Student: A tryptophan stands out on the helical face of this target, a Frankiaceae RNA polymerase sigma-24 subunit of the ECF subfamily.

The target sequence is MPASLAVPSFEALFREHHGAVLRFAQRRLGDDEAAWDVVSETFLAAWRHRQRHPATPDELRAWLYGIAGNVVRNQRRAGIRRLRLEARIVGSGLATDPTALTDEDIADETVRRDTAWQALERLSPDDREILQLAGWEGLDLHGLSVALEVSAATAKVRLHRARRRLETALAEAASTPTGAEAPASPIFQEGS

The starting minibinder is MFEKFLEGLKDIESMNAEQVEKFKKAVEEYMEKNGDKDDDPEERVVAKVLLKILKMRLEELRQ

Co-folded model of the target and the binder:
């Protein structure tokens, strides 16, 4: 389909995609007010660069994730206090009220999250980002290439490398007594 | 309601500064009358984005 026929209006872009951008931000920031700020800045940047809109709907979503990633990083560099990031890998991005769980359920969930969080904390920001885009946002190699502004071949190499490093970090975390050690700080630190 | 405002953005490239200012004022007045936090947060974000776009367009027109 011709690119000119596939370009959405800004209204359609916002209506279709702002929810995804909100979830993207919630997964990384854990603060609803900050997450809505990311949505606002993301769509402002999308408007500013509207002449560069990708041709397909799948590419548009990946493109927006790339912009949102830049916004999240810029907010951290600007000294905006980063609220505690919750490592919710289960997908919804909402913090679960812990009072709704039994003590046993909470302990088991916490141990698994601490191990995964510890492993993610050991990764470089770039490795963590591509893993999150692939795992949390569900981008394939083409989507990763759009979001990260690299070739698909480069995205493939980086994703493979990041996965191997994650496997190593998980193996190291699993060799530590369960529940005895938690990360002292999350990977996403103030001031980055 | 914000559908009407978002639709107005289709014409922003053809608006002069006076028209953009009038559009911006209309969005601001709507938010003043309906800016209750109990409203949909999506509407608040849409209004915020619209106001920023309109401010940016005014700067472009005035250089």
């Amino acid at each position: 389909m011709p690119a000119s026929l596939a370009v959405p209006s800004f209204e359609a872009l916002f209506r279709e995609h702002h929810g995804a951008v909100l979830r993207f931000a919630q997964r990384r920031l854990g603060d609803d007010e900050a997450a809505w700020d990311v949505v606002s800045e993301t769509f402002l940047a999308a408007w500013r660069h509207r002449q560069r809109h990708p041709a397909t709907p799948d590419e548009l979503r990946a493109w927006l994730y790339g912009i949102a990633g830049n916004v999240v990083r810029n907010q951290r560099r600007a000294g905006i206090r980063r609220l505690r990031l919750e490592a919710r890998i289960v997908g919804s991005g909402l913090a679960t009220d812990p009072t709704a769980l039994t003590d046993e359920d909470i302990a088991d969930e916490t141990v698994r999250r601490d191990t995964a969080w510890q492993a993610l904390e050991r990764l470089s920001p770039d490795d963590r980002e591509i893993l999150q885009l692939a795992g949390w946002e569900g981008l394939d190699l083409h989507g990763l290439s759009v979001a990260l502004e690299v070739s698909a071949a480069t995205a493939k190499v980086r994703l493979h490398r990041a996965r191997r490093r994650l496997e190593t970090a998980l193996a190291e975390a699993a060799s530590t007594p369960t529940g005895a050690e938690a990360p002292a700080s999350p990977i996403f630190q103030e001031g980055s | 309601m914000f559908e009407k405002f978002l639709e107005g953005l289709k014409d922003i490239e053809s608006m002069n500064a006076e028209q953009v200012e009038k559009f911006k004022k209309a969005v601001e007045e709507y938010m003043e009358k309906n800016g209750d936090k109990d409203d949909d947060p999506e509407e608040r974000v849409v209004a915020k984005v619209l106001l920023k776009i309109l401010k940016m367009r005014l700067e472009e027109l005035r250089q």

How should I read the effects of substitutions in the binder?

Tutor: However plausible, these structures and outcomes are computed, not measured. Each mutant is compared with the parent, the best design so far.

Student: What does I53W do?

Tutor: Binder I53, in helix 3, rests against target F10 and that tryptophan, W47. The mutant ranks far worse and cannot be placed reliably. A bulky indole probably doesn't fit between those rings.

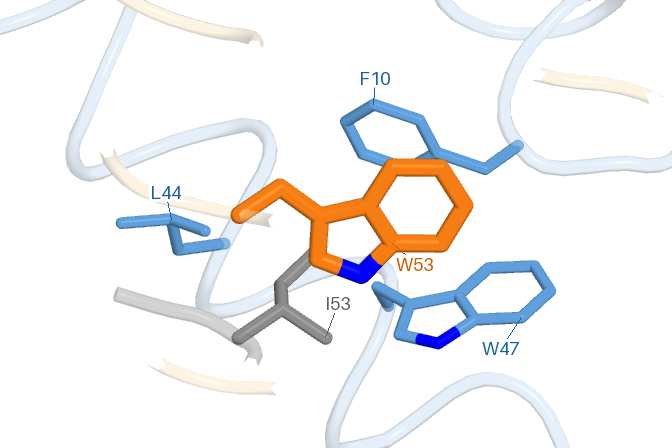
I53W near target F10, L44 and W47, with the old side chain gray, the new one orange and target residues blue. In every panel, a dashed line is a polar contact in that particular model; only those that persist from model to model count as bonds in the text.

Student: And L6K, in helix 1?

Tutor: The leucine touches target F10 and E11. This one ranks worse. Lysine keeps E11 but leaves F10, suggesting that nonpolar cover for the ring matters more than a charge near the glutamate.

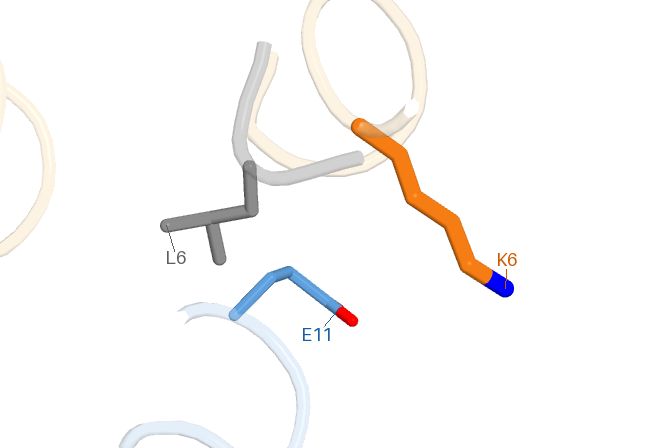
L6K beside target E11.

Student: How about V49Q?

Tutor: Binder V49 lies against target F10 and S40. Glutamine ranks far worse, with no dependable pose. Burying a longer, polar side chain here is probably costly.

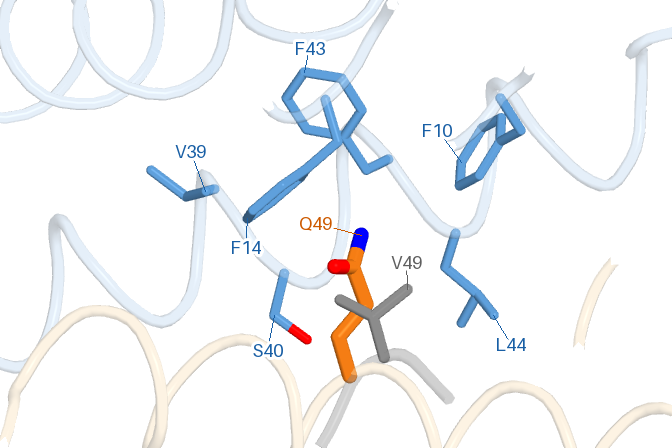
V49Q among target F10, F14, S40 and their neighbours.

Student: What happens with M56E?

Tutor: The methionine, in helix 3, leans on target W47 and R48. The mutant ranks better and becomes the parent. Glutamate forms a salt bridge with target R48, which likely explains the gain.

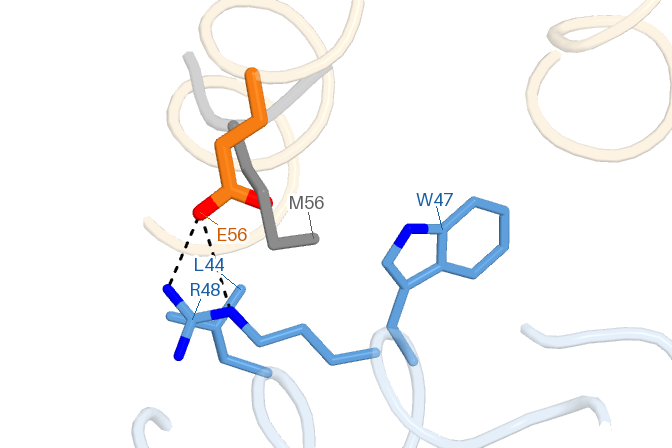
M56E with target L44, W47 and R48.

Student: Suppose that glutamate becomes an amide, E56Q?

Tutor: That alters the partner in the bridge to target R48, and the design ranks worse. Glutamine still touches and hydrogen-bonds to the arginine, so the charge itself seems to count.

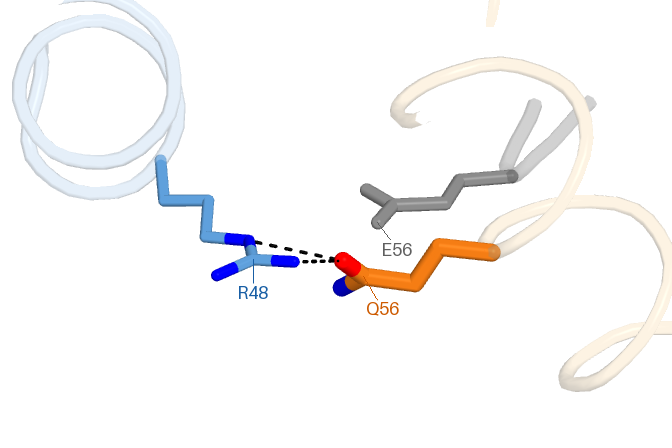
E56Q next to target R48.

Student: What does V49Q do now that the parent carries E56?

Tutor: The valine again starts against target F10 and S40. Once more the mutant ranks far worse and has no convincing placement. The salt bridge apparently cannot offset a polar group here.

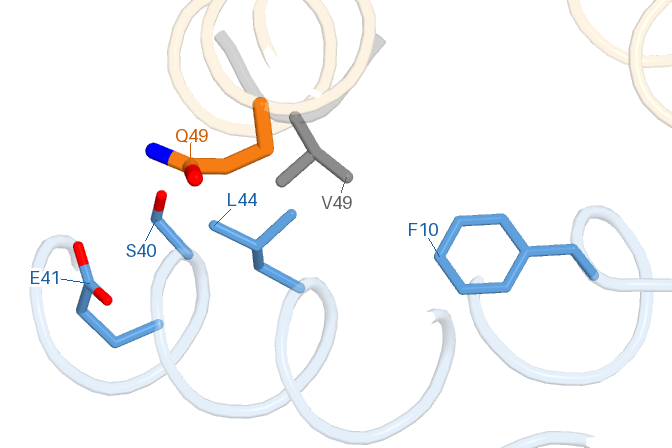
V49Q overlaid on the earlier pose, near target F10, S40, E41 and L44.

Student: What about L9E?

Tutor: Binder L9, in helix 1, contacts target F10 and W47. With glutamate it ranks worse. The new residue makes no lasting contact, plausibly because a charge is a poor partner for those rings.

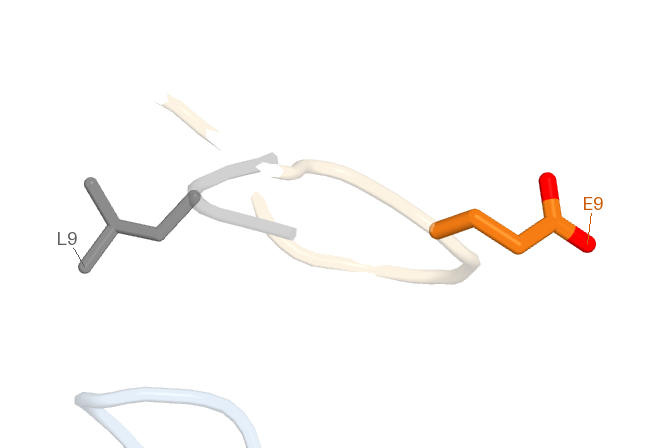
L9E, with no target residue close enough to show.

Student: And L9A together with E42P?

Tutor: L9 has those same partners, while binder E42, in helix 3, hydrogen-bonds to target H18 and touches W36. The pair ranks worse. Alanine keeps only F10, and proline only W36. Either loss could be responsible.

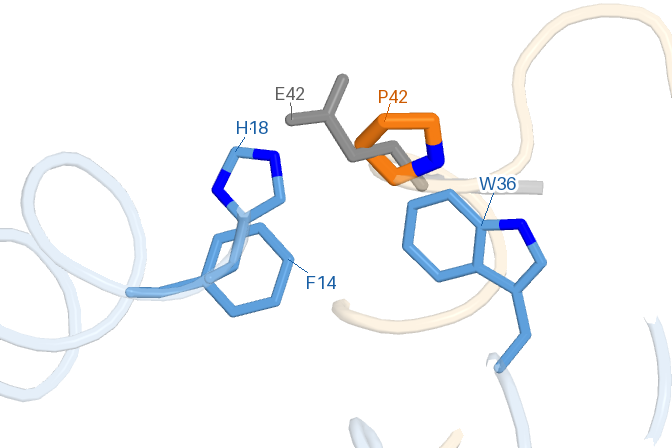
E42P near target F14, H18 and W36.

Student: How does L9K fare?

Tutor: Replacing the leucine against target F10 and W47 this way ranks far worse, and the pose becomes uncertain. Since neither charge suits position 9, it probably needs a nonpolar side chain.

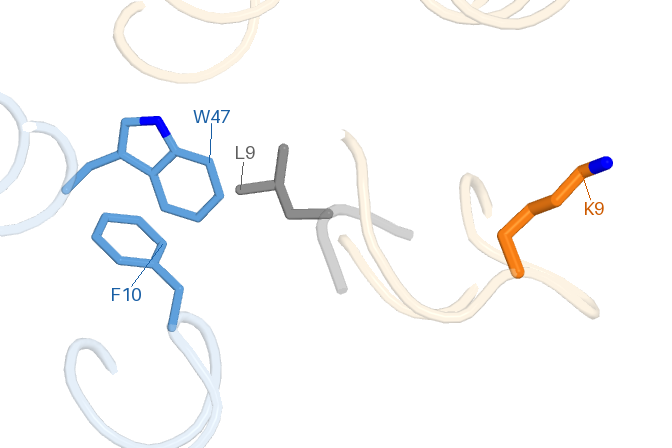
L9K overlaid on the earlier pose, beside target F10 and W47.

Student: What if E42K and E56R come together?

Tutor: E42 contacts target H18 and W36, and E56 pairs with target R48. The double mutant ranks far worse. Lysine touches H18 without the hydrogen bond, and R56 brings positive charge up to target R48. Repulsion is plausible, though the two effects aren't separated.

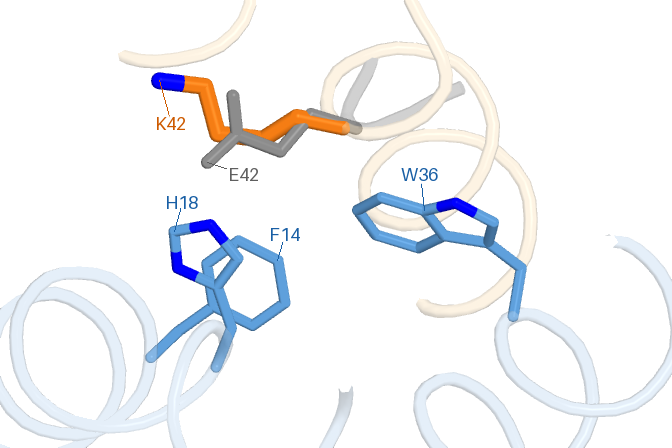
E42K with target F14, H18 and W36.

Student: And K48R, at the binder's own position 48?

Tutor: In the parent, this helix 3 lysine only grazes target D37 and S40. Arginine ranks better, giving a new parent. It bridges to target E33 and lies against W36, as does binder R44 now. Its reach and flat charged group may explain the gain, which comes despite E42 losing its hydrogen bond.

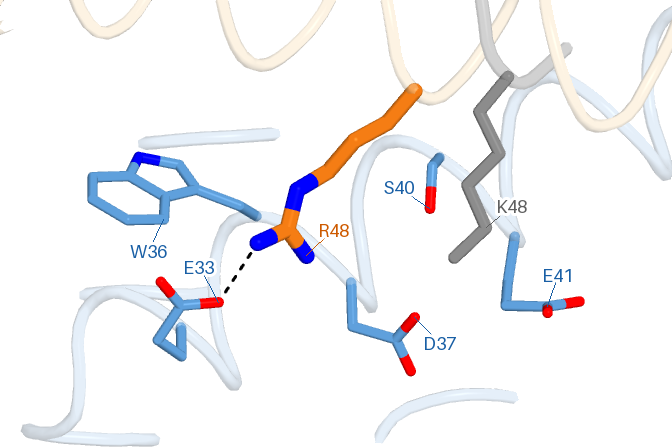
K48R near target E33, W36, D37, S40 and E41.

Student: What about F2Y with V45L?

Tutor: Binder F2 just brushes target F14 and H18, while V45 sits against F14, W36 and V39. Together they rank better, and both carry forward. Tyrosine has no stable contact, leucine touches W36 and V39, and binder E42 regains its bond to H18. Leucine may fill the space better, but neither substitution is tested alone.

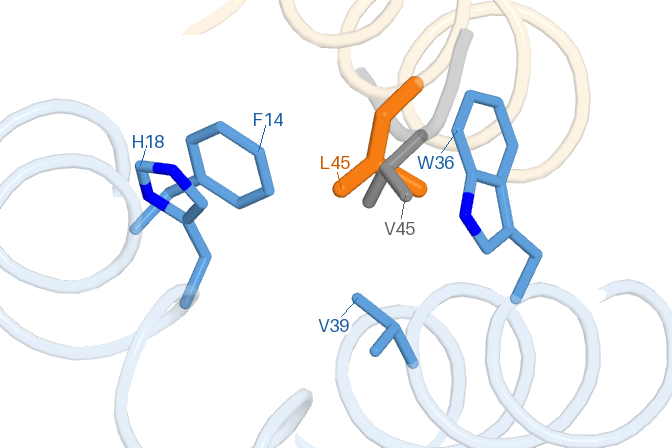
V45L among target F14, H18, W36 and V39.

Student: Does E60Q change anything?

Tutor: Binder E60, near the end of helix 3, forms a salt bridge with target R50. The mutant ranks about the same, so the parent stays. Glutamine merely skims target W47, suggesting this peripheral bridge contributes little.

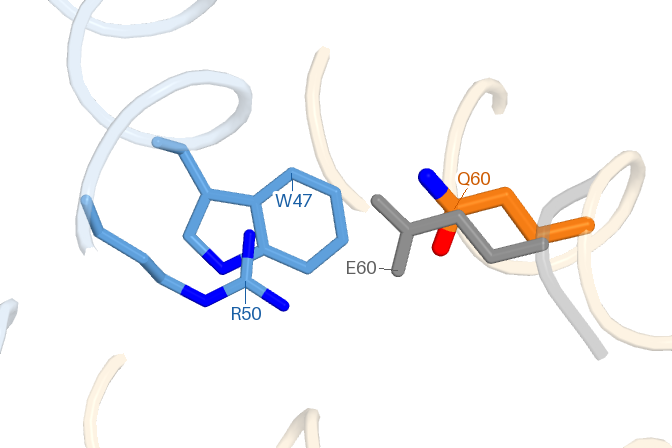
E60Q near target W47 and R50.

Student: How about Y2M plus E42M?

Tutor: Y2 has no regular target partner, and E42 hydrogen-bonds to target H18. This combination ranks far worse. M2 also stays clear of the target, while M42 touches F14 and H18 without that bond. The lost bond may matter, but K48R shed it too, and position 2 could affect the binder's fold.

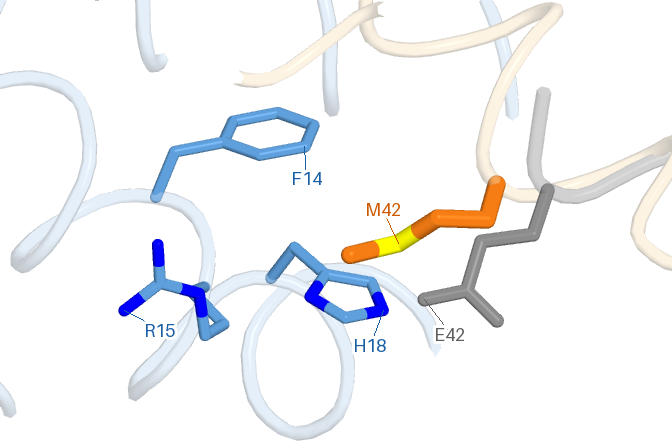
E42M beside target F14, R15 and H18.

Student: What does R48G do in the binder?

Tutor: That arginine bridges to target E33 and rests on W36 and S40. Glycine ranks worse. It keeps none of those contacts and may also loosen the helix.

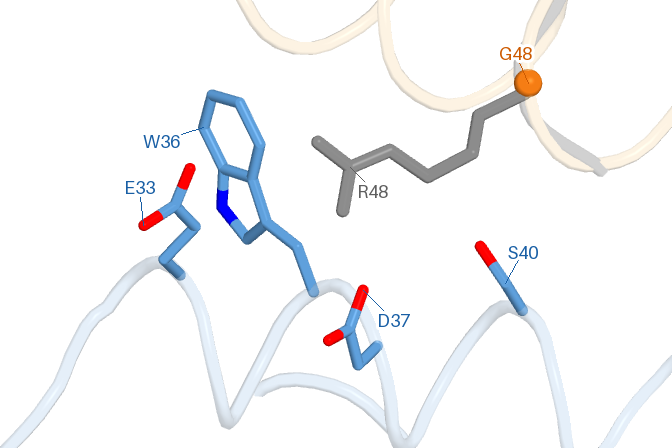
Binder R48G with target E33, W36, D37 and S40.

Student: And L45Y?

Tutor: The leucine nestles against target W36 and V39. Tyrosine ranks worse, although it keeps both, reaches target L22 and hydrogen-bonds to H18. Those contacts don't explain the drop, though the ring might displace helix 1, whose contacts shift.

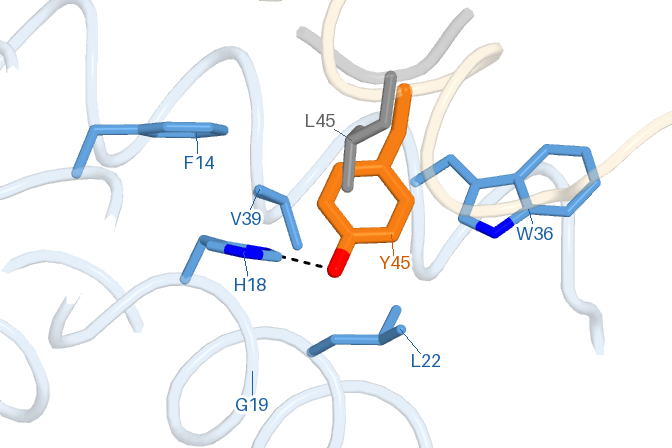
L45Y among target F14, H18, L22, W36 and V39.

Student: Which design comes out best overall?

Tutor: The one carrying F2Y, V45L, K48R and M56E. It ranks far better than the start, with a confidently predicted interface.

Its sequence is MYEKFLEGLKDIESMNAEQVEKFKKAVEEYMEKNGDKDDDPEERLVARVLLKILKERLEELRQ

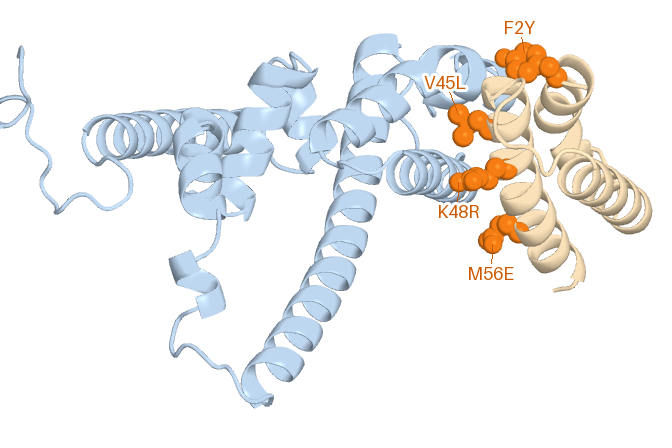
The final complex, with the target pale blue, the binder pale orange and side chains that differ from the start as orange spheres.

Student: So what does this target want from a binder?

Tutor: The predictions favor a nonpolar centre, with binder L6, L9, V49 and I53 covering the surface around target F10, F14, L44 and W47. Leucine at 45 suits target W36 and V39, though its benefit is seen only alongside Y2.

Around that centre, they favor glutamate at binder 56 facing target R48, and arginine at binder 48 reaching target E33 and W36. Glutamate at 42, by target H18, seems worth keeping, although it is only ever replaced in double mutants. Position 60 tolerates losing its charge.

They argue against charge at 6 or 9, glutamine at 49, large rings at 45 or 53, glycine at 48, and removing the negative charge at 56.